A phenylalanine, set in a loop between a proline and an aspartate, was the landmark of the site we are going to look at. It belonged to our target, a Roadblock/LAMTOR2 domain-containing protein from an Acidobacteriota bacterium.

Here is the target: MSFRDILADLLQTTRGAIGAAFLDSEGESVEVASARPFDTDDHELRVIGAYAGIFLSHLRRIAEATNSGSSARFKIDFAASRIFCCALGDGYYLVAVVDAAAVEGTVWQGLERCRAALLAEM

And here is the starting binder, a nanobody: QVQLQESGGGLVQAGGSLRLSCAASAADISDYNMGWYRQAPGKERAAAAAATFGGTTLAADSVKGRFTISRDNAKNTVYLQMNSLKPEDTAVYYCAASLDNDVDELYWGQGTQVTVSS

In silico complex, binder last:
Amino acid sequence: MSFRDILADLLQTTRGAIGAAFLDSEGESVEVASARPFDTDDHELRVIGAYAGIFLSHLRRIAEATNSGSSARFKIDFAASRIFCCALGDGYYLVAVVDAAAVEGTVWQGLERCRAALLAEM
Amino acid sequence: QVQLQESGGGLVQAGGSLRLSCAASAADISDYNMGWYRQAPGKERAAAAAATFGGTTLAADSVKGRFTISRDNAKNTVYLQMNSLKPEDTAVYYCAASLDNDVDELYWGQGTQVTVSS
Repeated sequence: MSFRDILADLLQTTRGAIGAAFLDSEGESVEVASARPFDTDDHELRVIGAYAGIFLSHLRRIAEATNSGSSARFKIDFAASRIFCCALGDGYYLVAVVDAAAVEGTVWQGLERCRAALLAEM
Repeated sequence: QVQLQESGGGLVQAGGSLRLSCAASAADISDYNMGWYRQAPGKERAAAAAATFGGTTLAADSVKGRFTISRDNAKNTVYLQMNSLKPEDTAVYYCAASLDNDVDELYWGQGTQVTVSS
């Protein structure tokens, strides 16, 4: 199963999902996928992924300073969309962009399955 | 299941505007993601603009700022407002709908021709 297939499965099973990216420690997209009919261009998704990596690095510093220990994840809510991010290890991370009406718990469940599948293929 | 019919295409001078309509039937589009694709002569069909069931919109870089997708769920209709048209926008425009995010589940209209003359 390819990384693209794994990301496509996340998008297929998560209502409201627009796009997803799997990124390395440098903020470069290893793979991107967009749900149809949102498959316009992937440039913005790659930019969102890189920016999320910057936030994740700051959250890691906070976790270190507070001795909080666990893998970081975060969500950003905008008026029209939501961005979800979770770390995979070794600096890799996963980002999903979803409609504001997406159900948060469903998105987190999808991301955890996607994270596990990506780790199995690495 | 969902059936889509485009209208509003035609011949227009460069710099002009057109508004495409996509009337849906046999299903309520309120739960559908909607999009406009276009196919220029000799090119593959490509996504131009899209709207989620919740109202989030996207547009391809080549049309950003010029094309606006909108939906009116009460009228079961999707629109594409095309401004500042260029000869490169000449294509058949297709309305598309998806109840889920899988590309194999898209429903298509018949298409409407847009021709932009210089």

Every structure and effect I describe was computed from a prediction of the interface, and none was measured. Numbering runs sequentially along each chain, with no antibody scheme.

That phenylalanine was target F38. Binder N33, A50, T52 and L58 gathered around it, while the framework met target D39, T40, D41 and E44. Each mutant was built on, and compared with, the best design so far, which I'll call the template.

## D31Y+G35I

In CDR1, D31 only grazed target R15, and G35 target P37. The mutant complex was predicted to hold far less tightly than the template. Y31 made a backbone hydrogen bond to R15 and I35 leaned on P37, but binder N33 lost P37 and binder Y37 lost target D39. Perhaps the added bulk displaced them.

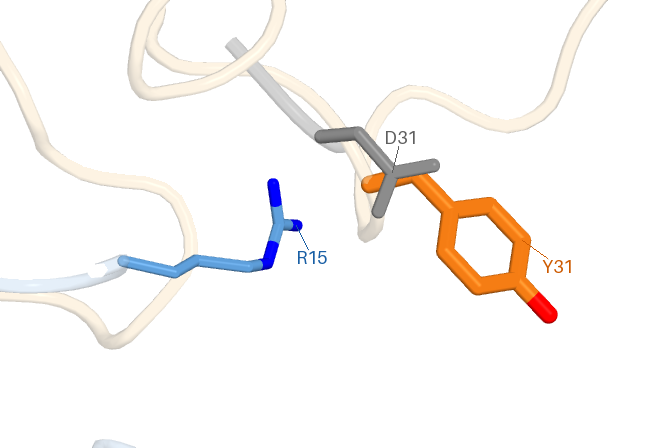
D31Y beside target R15, with the old side chain gray, the new one orange and the target blue. The close-ups each come from a single predicted structure, whose polar contacts are dashed; only those that persist from model to model count as bonds in the text.

## N33V+L106F

N33 rested against target P37 and F38, and L106, in CDR3, against target R36. This variant probably bound far less strongly, by the prediction. It had no reliable placement on the target, so I can't say which mutation was responsible.

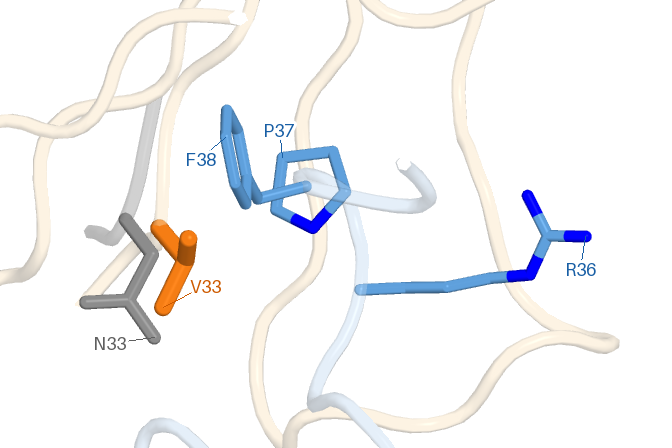
N33V with target R36, P37 and F38.

## N33F+D100N

Here N33, on target P37 and F38, changed alongside CDR3's D100, which had no consistent partner. Against the template, predicted binding was far weaker. The pose was again uncertain, so crowding by the new ring is only a guess.

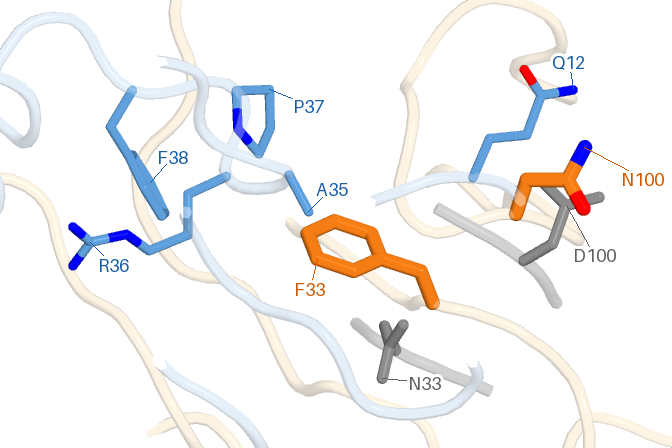
N33F+D100N with target Q12 and the loop from A35 to F38.

## V103P

V103, in CDR3, hydrogen-bonded through its backbone to target R36. I'd flag V103P as probably tighter in the model, and it became the template. Proline gave up that bond and merely brushed target Q12 and R36. The contacts don't explain the gain, though the loop's shape may have mattered.

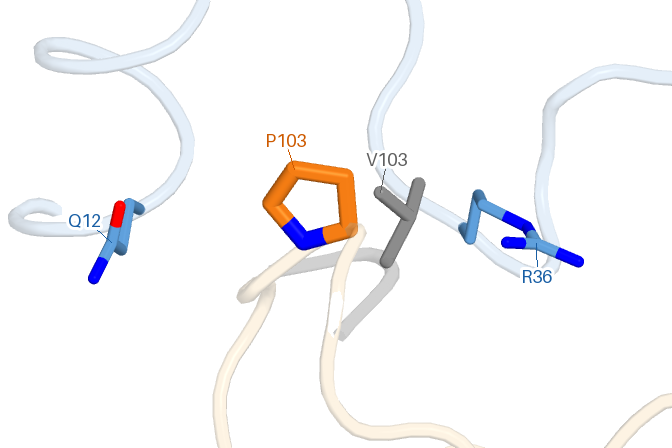
V103P with target Q12 and R36.

## N101D

N101, also in CDR3, hydrogen-bonded to the backbone of target L11 and A17 and lay against A35. In this mutant, modelled binding was diminished. Aspartate kept no stable contact, although binder S98 and D100 picked up target R36 and R15, respectively. The target backbone likely needed a hydrogen-bond donor, which an amide supplies and a carboxylate cannot.

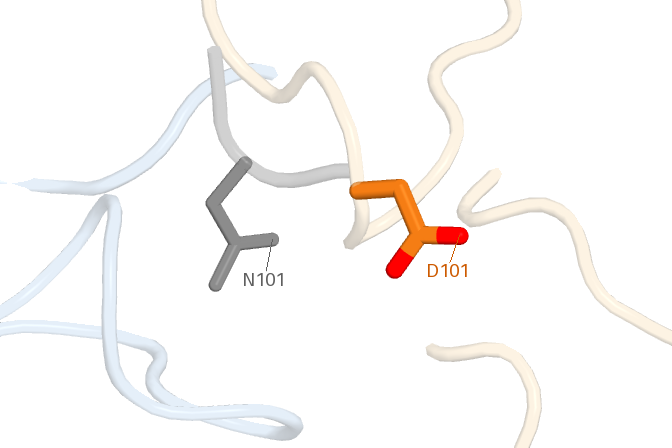
N101D, with the old binder laid onto the new pose.

## G54R+N101I

G54, in CDR2, skimmed target D99, while N101 held the backbone of target L11 and A17. The pair was computed to be highly unfavorable for binding. No dependable pose emerged. Isoleucine's side chain cannot hydrogen-bond, and arginine needs far more room than glycine, so either could have hurt.

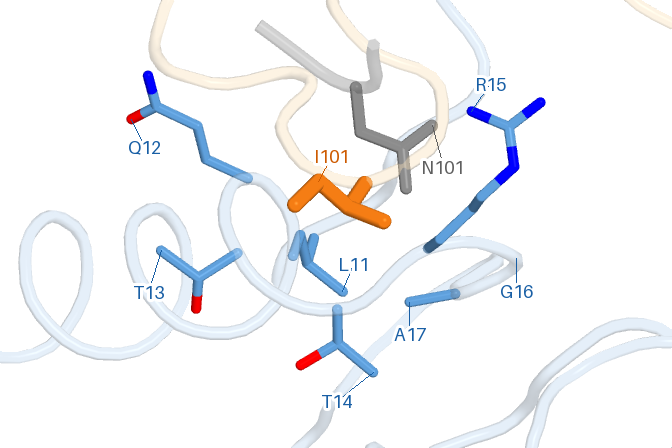
N101I with the target stretch from L11 to A17.

## D100F

D100 still lacked a regular partner on the target. The complex with D100F was predicted to be less tight than the template's. The ring hardly reached target Q12 and R15, and binder N101 lost its bond to target L11. Apparently it found little to bury against and disturbed its neighbor.

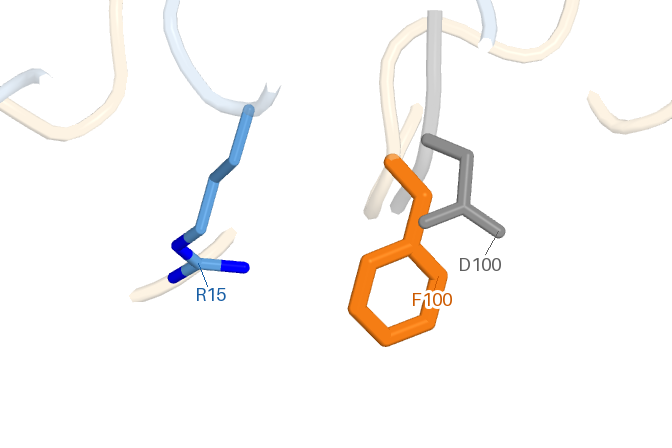
D100F with target R15.

## T56L

T56, in CDR2, touched target I18 and hydrogen-bonded to target D99 and the backbone of A80. The T56L variant was expected to bind more strongly, and it became the template. Leucine dropped those bonds and nestled against target I18, A80 and S81, while binder T52 left I18. Nonpolar packing here seemed worth more than the polar contacts it replaced.

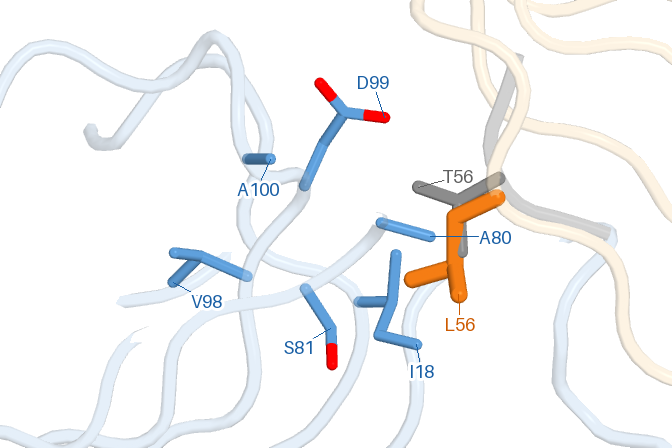
T56L with target I18, A80, S81 and D99.

## F53L+L106P

F53, in CDR2, lay across target R15 and G16, and L106 met target R36. Set against the template, this mutant was far weaker in predicted binding. P106 still met R36, but L53 only grazed target D99. Binder D31 lost a salt bridge to R15, though T52 regained target I18. I suspect the missing ring, but can't exclude the proline.

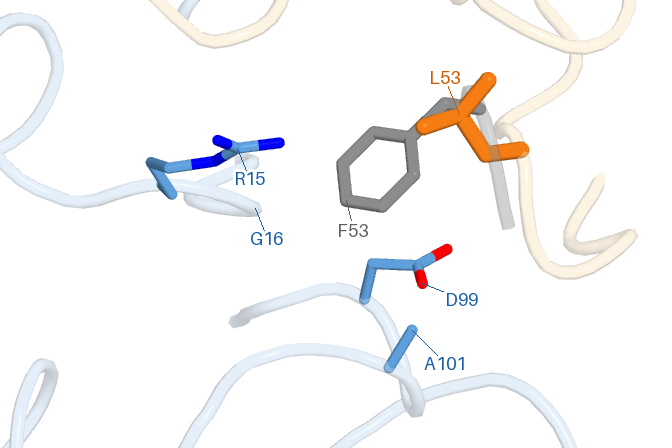
F53L with target R15, G16, D99 and A101.

## N33D

We return to N33, seated on target P37 and F38. I'd mark N33D as probably indistinguishable from the template in computed binding, and it wasn't kept. Aspartate retained both contacts, and binder F53 added target A101. Size and shape may have counted for more than charge here.

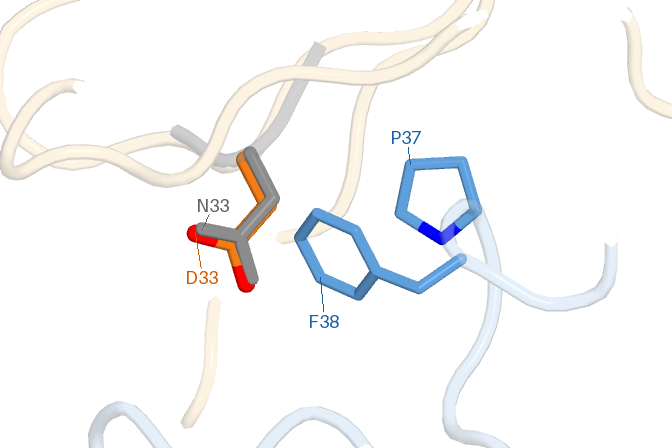
N33D with target P37 and F38.

## D100N

By now D100 lightly touched target Q12 and R15. With D100N, predicted binding was essentially preserved, and the template stayed. Asparagine brushed only Q12, so the charge seemed dispensable. That casts suspicion on N33F in the earlier pair, although the template had since changed.

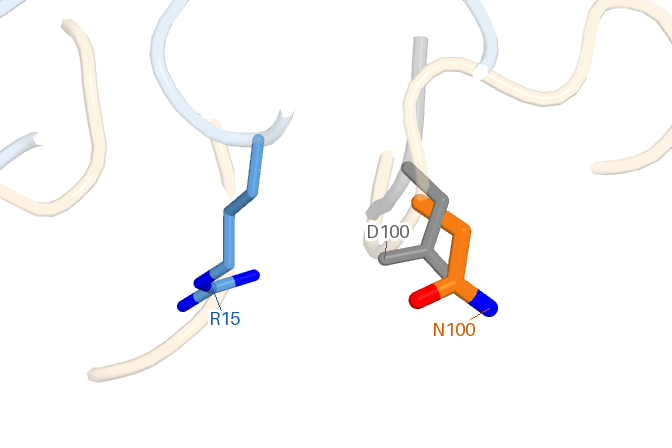
D100N with target R15.

## F53Y+L58I

Within CDR2, F53 covered target R15 and G16, and L58 pressed on target F38. Together the mutations were favorable for modelled binding, and both entered the template. Tyrosine kept the ring's contacts, while isoleucine held F38 and also reached target T40. That extra packing may have helped, but neither mutation was tested alone.

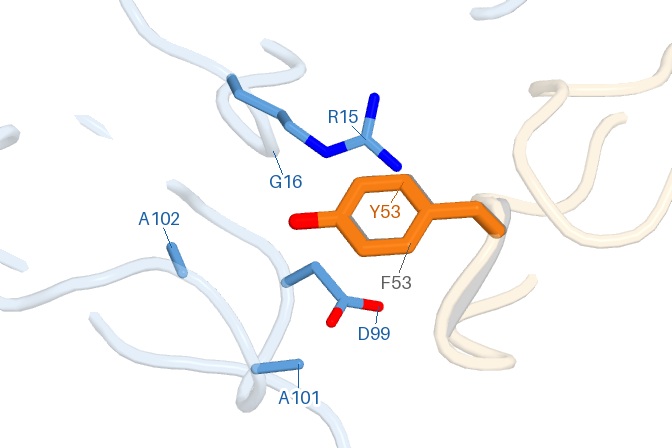
F53Y with target R15, G16, D99, A101 and A102.

## P103Q

P103 now sat against target Q12. The P103Q complex was predicted to be about as tight as the template's, so proline stayed. Glutamine touched target Q12, A35 and R36 and hydrogen-bonded with R36. Those extra contacts brought no clear gain, perhaps because ordering a flexible side chain has a cost.

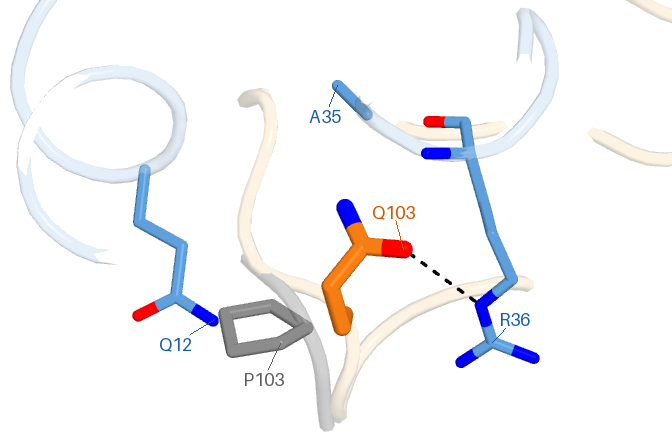
P103Q with target Q12, A35 and R36.

## S98Y

S98, in CDR3, was just within reach of target R36 and P37. According to the model, S98Y probably bound far less strongly. Tyrosine packed against both residues, so the contacts alone don't account for the loss. The space may have been too narrow for a ring.

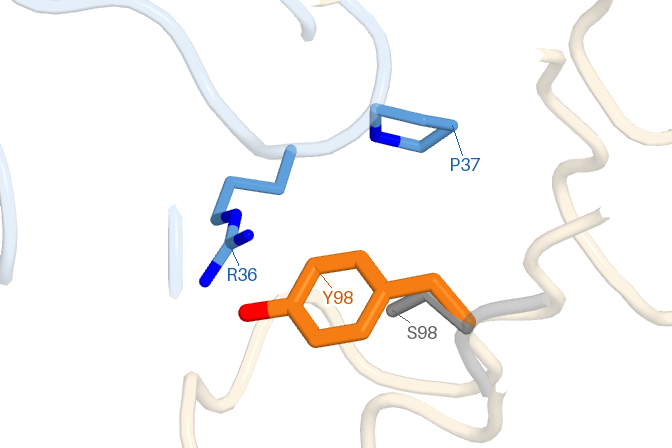
S98Y with target R36 and P37.

## T52V+L56M

In CDR2, T52 touched target F38 and hydrogen-bonded to target D99, while L56 covered target I18, A80 and S81. Versus the template, computed binding was far weaker. V52 added I18 but lost the hydrogen bond, and M56 kept leucine's partners and added D99, with a backbone bond. Binder A60 and D61 lost packing on target T40 and D41. The missing hydroxyl is a plausible cause, though methionine may share the blame.

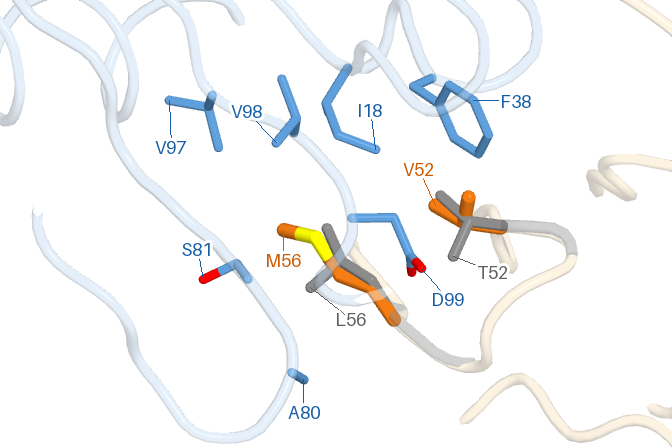
T52V+L56M with target I18, F38, A80, S81 and D99.

## Y53I+I58T

Y53 lay on target R15 and G16, and I58 on target F38 and T40. I'd flag this pair as probably much looser in the prediction. I53 made no lasting contact and T58 kept only F38, while binder D31 lost R15 and A60 lost T40. Both smaller side chains seemed to fall short of their partners.

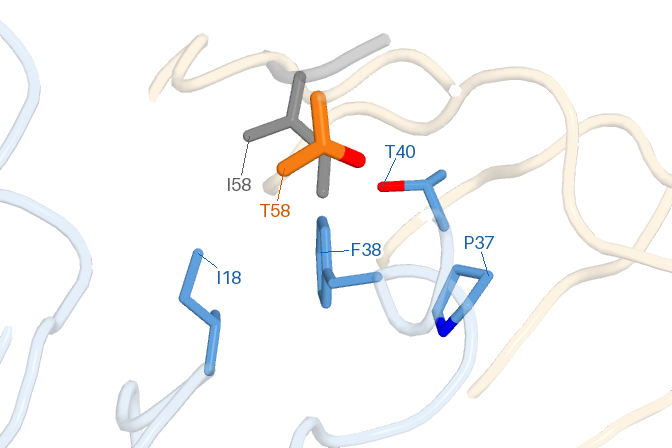
I58T with target I18, P37, F38 and T40.

## G54E

G54 made only glancing contact with target D99. In this mutant, predicted binding was greatly diminished. There was no trustworthy pose to inspect, but repulsion from D99 is conceivable. Since the arginine-containing pair also fared badly, a need for glycine's small size or backbone freedom would fit both results.

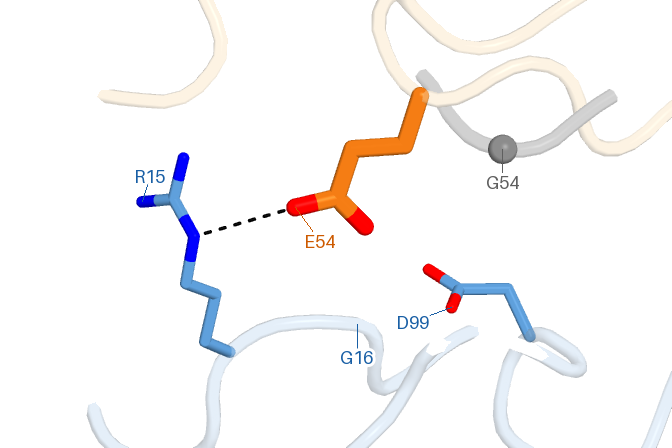
G54E with target R15, G16 and D99.

## What this target wants

The best design carried F53Y+T56L+L58I+V103P. It was predicted to bind far better than the start, with a confidently modelled interface.

Here is its sequence: QVQLQESGGGLVQAGGSLRLSCAASAADISDYNMGWYRQAPGKERAAAAAATYGGLTIAADSVKGRFTISRDNAKNTVYLQMNSLKPEDTAVYYCAASLDNDPDELYWGQGTQVTVSS

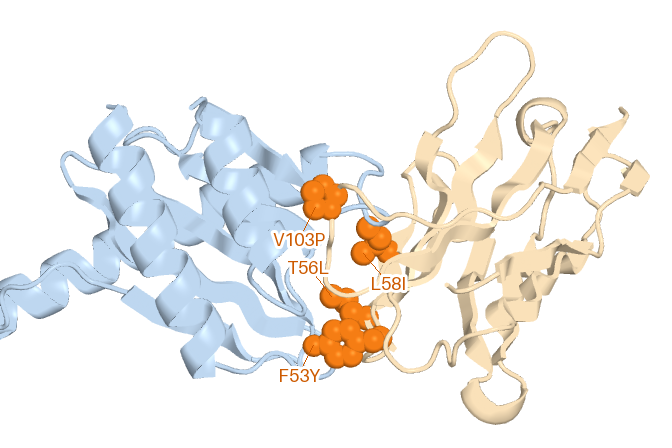
The final complex, with the target pale blue, the binder pale orange and the side chains that differ from the start as orange spheres.

So what did the predictions favor? In CDR2, they favored leucine at 56, against target I18, A80 and S81, and glycine at 54. On the softer evidence of paired mutations, they favored an aromatic ring at 53 over target R15 and G16, threonine at 52 to bond with target D99, and isoleucine at 58 against target F38 and T40.

In CDR3, they preferred asparagine at 101 for the target backbone, and proline or glutamine over valine at 103. Either asparagine or aspartate served at 100, and likewise at CDR1 position 33, against target P37 and F38. Around these, binder D31 and K64 formed salt bridges with target R15 and E44, and binder Y37 and D61 hydrogen-bonded to target D39 and D41, although those framework positions were never varied.

The mutations to avoid, by these predictions, were rings at binder 98 and 100, and probably 33, acids at 54 and 101, and, more tentatively, bulk at 31 or 35 and loss of the ring at 53.